A tyrosine on a loop of the target, a protein tyrosine phosphatase from the Bacteroidota/Chlorobiota group, marked one end of this site. From there the surface ran along a target helix, past a phenylalanine and a leucine, into more polar territory. All structures and binding outcomes here were computed, not measured.

The target sequence was: MRILIICRANSCRSQMAEAILKRLDPGLIVRSAGPEPAEVVHPLTIQAMAEIGIDISQSSTTNINEFVNEDWDFVITVCDIAKESCPVFSGNVRNSIYLKFEDPLAYEGDDEFLMKLIRTTRAQIVNVFEDFYNEFITSK

The starting 83-residue minibinder was: NEYDEEEAEEIVEAVAASGRMSEEEARRLLRAAAEEDEELAQEFVEDIEEVRERTSDPEPYANQAYSNLRTLLLELRRKRRYQ

Binder helix 3 met the target's Phe113 and Lys116, while binder helix 4 stretched from the target's Tyr107 past Thr120 and Gln124 to Asp131. All mutations were in the binder, and any residue numbered above 83 belongs to the target. Each variant was built on the best design so far, the template.

Benchmarked against the template, the variant with arginine 54 to isoleucine and glutamate 75 to glutamine ranked far lower for predicted binding. Arg54, on helix 3, had lain against Phe113 and formed a salt bridge with Asp110. Glu75, on helix 4, had touched Ala123 and hydrogen-bonded to Asn127. Isoleucine cannot make that salt bridge, but without a reliable model of the complex, neither mutation could be singled out.

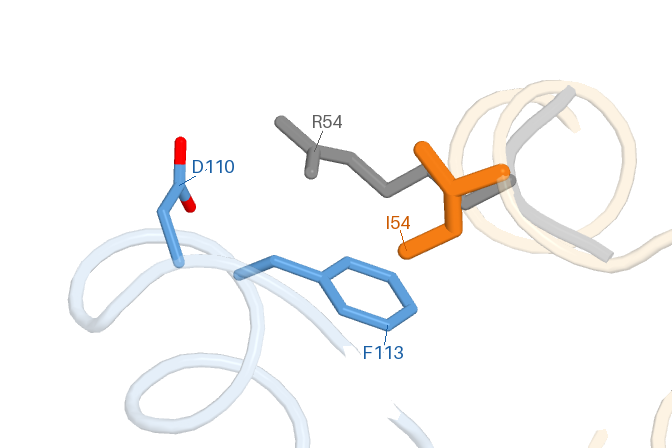
Arginine 54 to isoleucine near Asp110 and Phe113, overlaid on the template's pose, with the old side chain gray, the new one orange and target residues blue. Each close-up shows one of several predicted models, with close polar atoms joined by dashes; the text follows the consensus of the predictions, so the two can differ.

Following glutamate 50 to tyrosine and asparagine 68 to valine, predicted binding was reduced. On helix 3, Glu50 had rested on Phe113 and paired with the positive Lys116. Tyrosine still lay against Lys116 and hydrogen-bonded to Glu112, but gave up the charge pair and Phe113. On helix 4, Val68 only grazed Thr120, where asparagine had packed. Either loss could have outweighed the new hydrogen bonds.

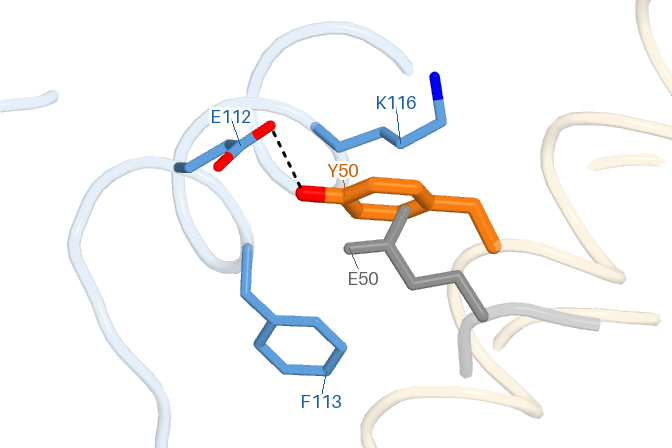
Glutamate 50 to tyrosine, with the target's Glu112, Phe113 and Lys116.

In the computational screen, leucine 74 to tyrosine with glutamate 75 to methionine was predicted to weaken binding sharply. Leu74, on helix 4, had nestled against Gln124 and Asn127. No dependable pose emerged; the larger ring may have fitted poorly, and methionine could not replace Glu75's hydrogen bond to Asn127.

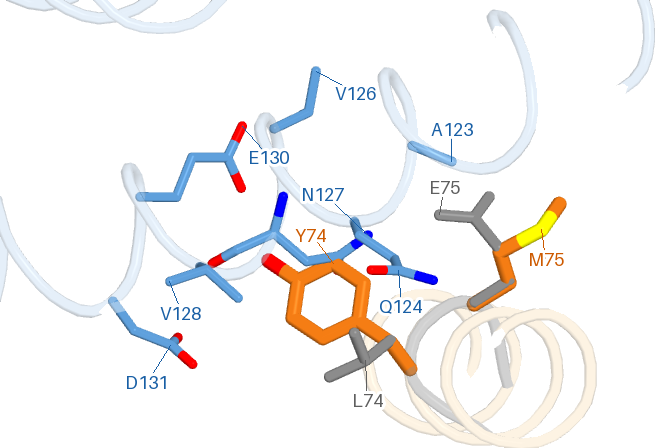
Leucine 74 to tyrosine and glutamate 75 to methionine, overlaid on the template's pose near Ala123, Gln124 and Asn127.

For glutamate 50 to glutamine with leucine 74 to tyrosine, the consequence was much worse predicted binding. Again the binder could not be placed with confidence. Tyr74 had now appeared in two poor variants, which cast suspicion on it, although glutamine also removed the charge facing Lys116.

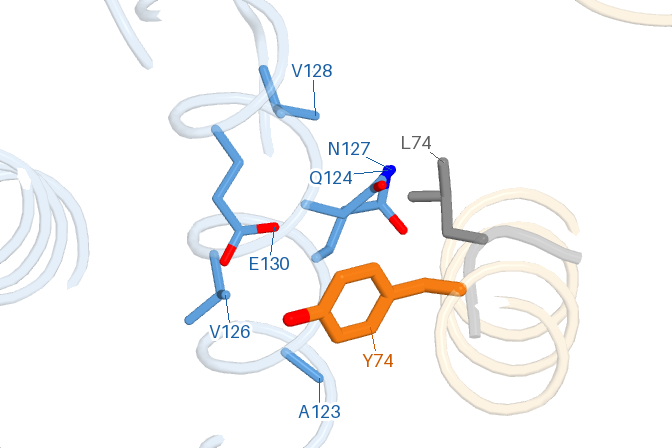
Leucine 74 to tyrosine, near the target's Gln124 and Asn127.

When arginine 20 to lysine and proline 60 to lysine were introduced, the model showed tighter binding. Arg20, in a loop, had paired with Glu102 while sitting near the like-charged Lys100; its replacement made no lasting contact. Lys60, early in helix 4, kept proline's packing against Tyr107 and hydrogen-bonded to the backbone of Ala106, something proline's side chain cannot do. That bond or relief from repulsion may have helped. This variant became the template.

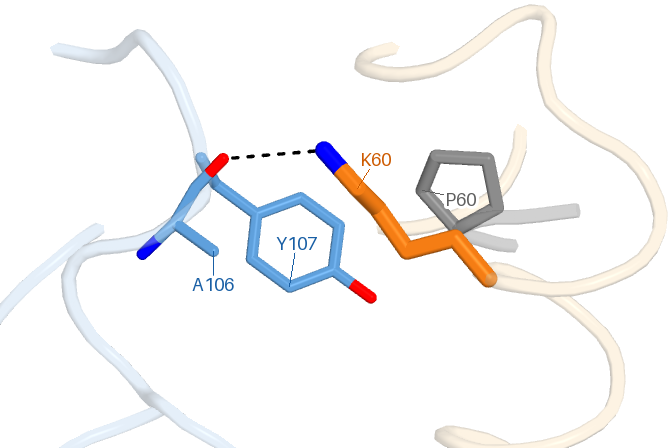
Proline 60 to lysine, with the target's Ala106 and Tyr107.

Against the new template, glutamate 50 to tryptophan with arginine 54 to glutamate ranked far lower for predicted binding. Both original residues had touched Phe113, and the variant had no trustworthy pose. Tryptophan removed the salt bridge to Lys116, while Glu54 may have been repelled by the nearby Asp110.

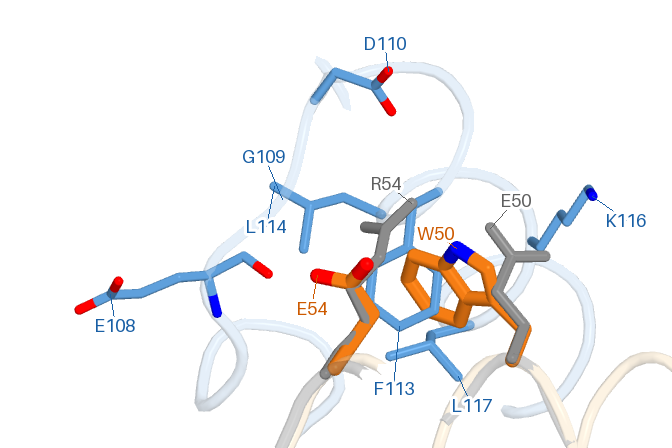
Glutamate 50 to tryptophan and arginine 54 to glutamate, overlaid on the template's pose near Asp110, Phe113 and Lys116.

After serine 67 to glutamine and threonine 71 to tyrosine, computed binding fell. Both original residues, midway along helix 4, had hydrogen-bonded to Gln124. Gln67 bonded to Thr120 and Thr121 instead, and Tyr71 spread over Arg119, Thr120 and Ala123. However, Leu74 lost Asn127, Glu75 lost Ala123, and Gln64 lost its hydrogen bond to Tyr107, suggesting that the added bulk disturbed how the helix sat.

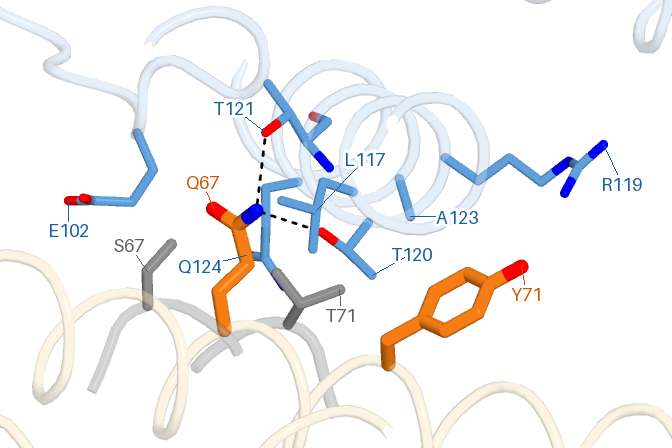
Serine 67 to glutamine and threonine 71 to tyrosine, around the target's Thr120, Thr121, Ala123 and Gln124.

The screen predicted that threonine 71 to alanine with arginine 78 to methionine would weaken binding greatly. No credible pose was found. Alanine offered less surface to Thr120 and no hydroxyl for Gln124, and methionine, farther along helix 4, could not keep Arg78's salt bridge with Glu130.

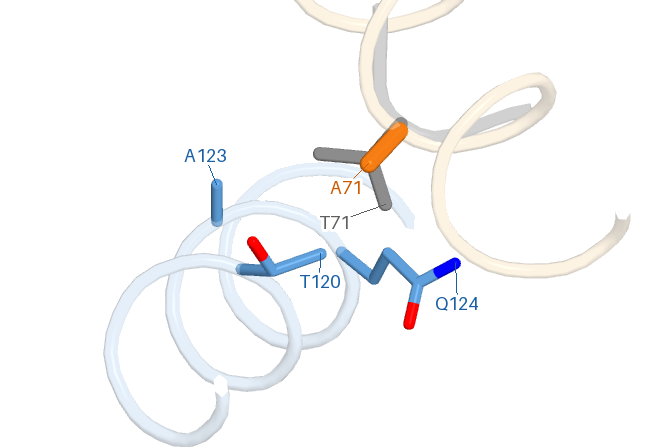
Threonine 71 to alanine, with the target's Thr120, Ala123 and Gln124.

With glutamine 64 to glutamate and leucine 74 to threonine, predicted binding worsened severely. Gln64 had both lain against Tyr107 and hydrogen-bonded to it. The variant's placement was uncertain, but glutamate may have been unwelcome near Glu102, and threonine offered Gln124 and Asn127 less nonpolar surface than leucine had.

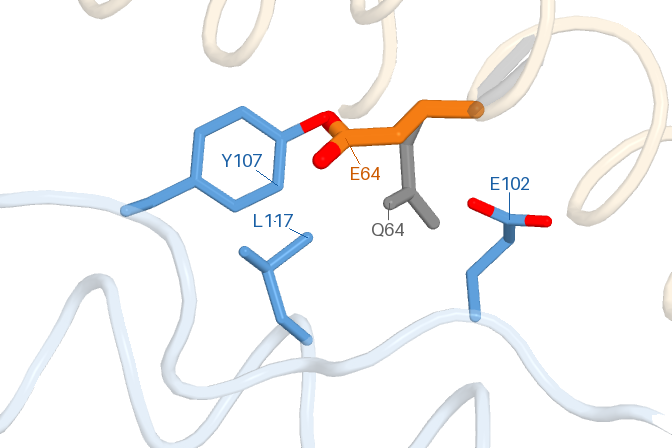
Glutamine 64 to glutamate, overlaid on the template's pose near Glu102, Tyr107 and Leu117.

Introducing lysine 60 to glutamate and serine 67 to methionine gave far looser modelled binding. Glu60 held no stable contact where lysine had engaged Ala106 and Tyr107; a carboxylate cannot donate a hydrogen bond to a backbone carbonyl. The binder adopted a different pose, with Met67 against the target's Phe74, Asn95 and Phe136, away from serine's partner Gln124.

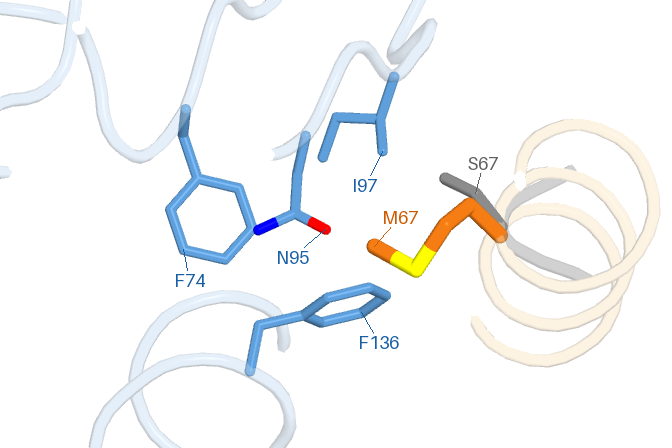
Serine 67 to methionine near the target's Phe74, Asn95, Ile97 and Phe136, with the old binder overlaid on the new pose.

Compared with the template, glutamate 2 to proline with arginine 54 to histidine ranked higher for predicted binding. Position 2, in the N-terminal loop, stayed off the target either way. His54 kept the contact with Phe113, and Arg81 regained a salt bridge with Asp131. Histidine, like arginine, has a flat group that can lie against an aromatic ring, but the contacts did not clearly explain the gain. Both mutations were carried forward.

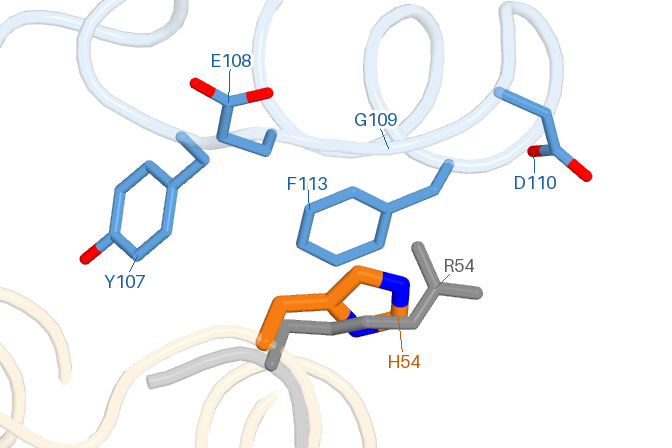
Arginine 54 to histidine, near the target's Tyr107, Asp110 and Phe113.

Following serine 67 to alanine and leucine 74 to serine, predicted binding declined. Ala67 bonded to Gln124 through its backbone, and Ser74 traded packing against Asn127 for a hydrogen bond. Nearby, Glu75 lost Ala123 and Asn127, and Arg77 lost Asp131. The smaller side chains may have left this end of helix 4 less well supported.

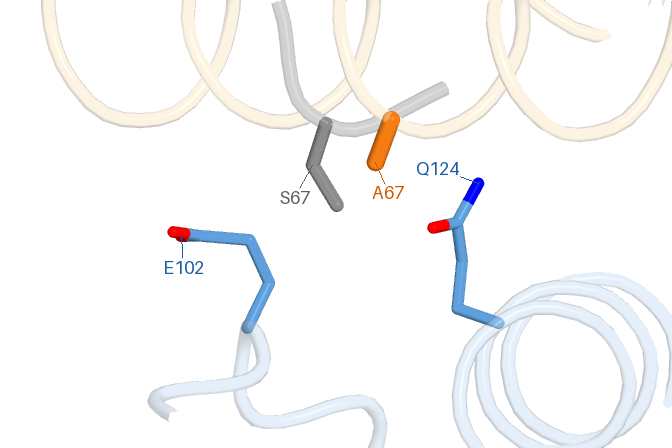
Serine 67 to alanine, with the target's Glu102 and Gln124.

In the screen, arginine 70 to glutamate with threonine 71 to valine was predicted to strengthen binding. Arg70 had merely brushed Gln124 and Val128, whereas Glu70 hydrogen-bonded to Gln124. Valine, shaped like threonine but nonpolar, kept Thr120 and Ala123 and also packed against Gln124. Asp47 gained a salt bridge with Lys116, though Glu75's contacts and Gln64's hydrogen bond to Tyr107 disappeared. The pair plausibly split the work, one bonding and one packing, and became the template.

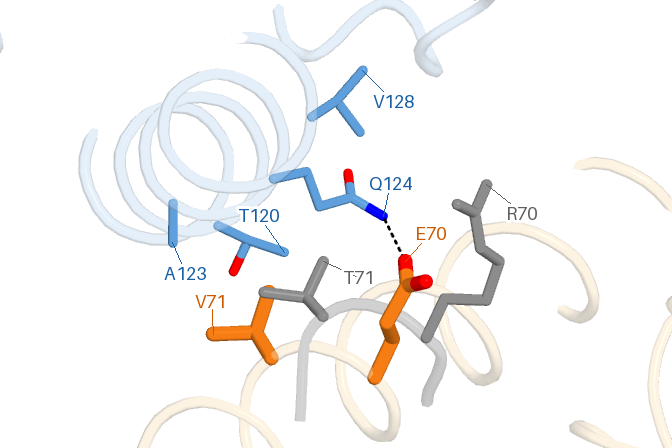
Arginine 70 to glutamate and threonine 71 to valine, with the target's Thr120, Ala123, Gln124 and Val128.

For valine 51 to proline with valine 71 to isoleucine, the result was much poorer predicted binding, with no convincing pose. Val51 had touched both Tyr107 and Phe113, and proline there could have distorted helix 3. Isoleucine might have crowded Thr120 and Ala123, but its effect could not be separated.

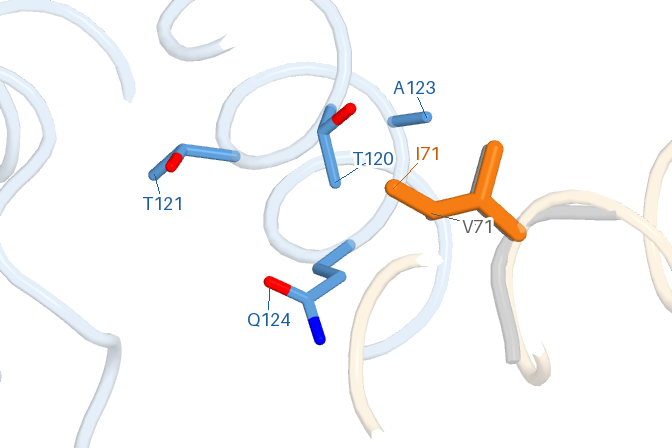
Valine 71 to isoleucine, overlaid on the template's pose near Thr120, Ala123 and Gln124.

When lysine 60 to phenylalanine and glutamine 64 to asparagine went in, the model showed far looser binding. Phe60 found a hydrophobic patch in Tyr107, Phe113 and Leu117, but lysine's hydrogen bonds to the target loop were gone. The shorter Asn64 left Tyr107 and scarcely reached Leu117. The binder shifted, separating Val51 from Tyr107, Glu70 from Gln124 and Val71 from Thr120, which probably cost more than the ring contributed.

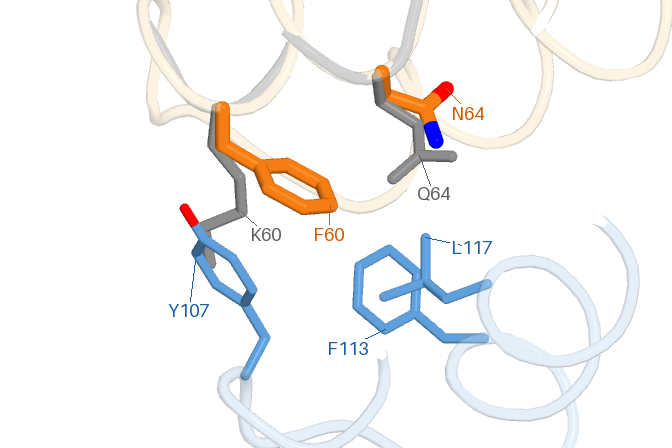
Lysine 60 to phenylalanine and glutamine 64 to asparagine near Tyr107, Phe113 and Leu117, with the old binder overlaid on the new pose.

Benchmarked against the template, asparagine 68 to glutamine with glutamate 70 to glutamine ranked lower for predicted binding. Gln68 packed more fully against Thr120, but Gln70 lost the hydrogen bond to Gln124. This suggested that the carboxylate, a stronger acceptor than an amide, mattered more than the extra packing.

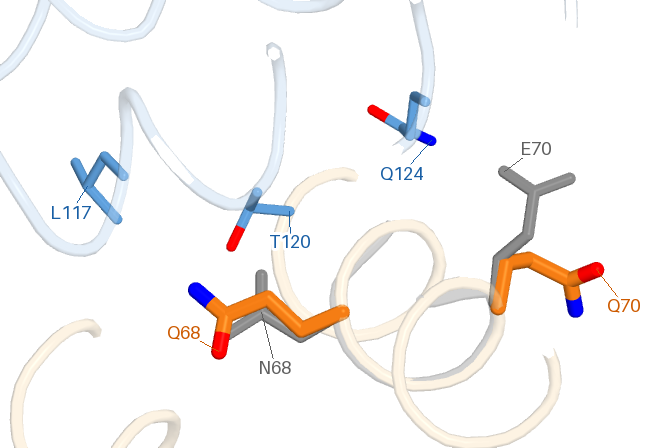
Asparagine 68 to glutamine and glutamate 70 to glutamine, with the target's Leu117, Thr120 and Gln124.

The best design overall carried Pro2, Lys20, His54, Lys60, Glu70 and Val71. It ranked far above the start for predicted binding, with a confidently modelled interface.

Its sequence was: NPYDEEEAEEIVEAVAASGKMSEEEARRLLRAAAEEDEELAQEFVEDIEEVREHTSDPEKYANQAYSNLEVLLLELRRKRRYQ

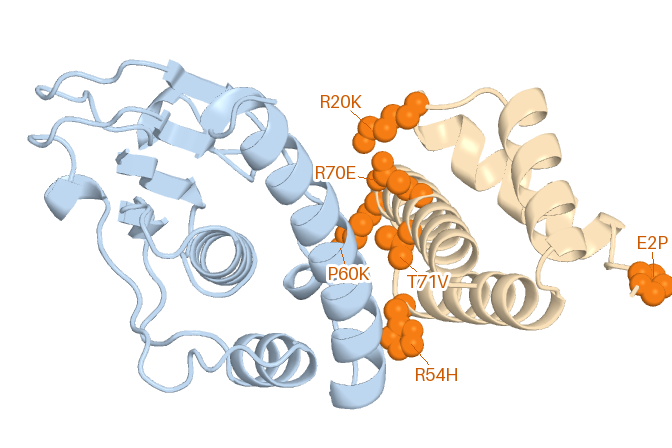
The final complex, with the target pale blue, the binder pale orange and side chains that differ from the start as orange spheres.

Since mutations always came in pairs, preferences at single positions remained inferences. Around the target's Tyr107 and Phe113, the predictions favored valine at binder position 51, histidine at 54, glutamine at 64, and a lysine at 60 that could both pack and bond to the loop backbone. Lys116 was best met by acids at 47 and 50. Along the target helix, they favored serine at 67 and glutamate at 70 to hydrogen-bond with Gln124, a compact valine at 71 against Thr120 and Ala123, and leucine at 74 against Asn127. The things to avoid were acids at 54, 60 or 64, loss of the charge at 50 or 70, proline within helix 3, small polar residues at 74, and bulky rings at 50, 60, 71 or 74, even where those made new contacts.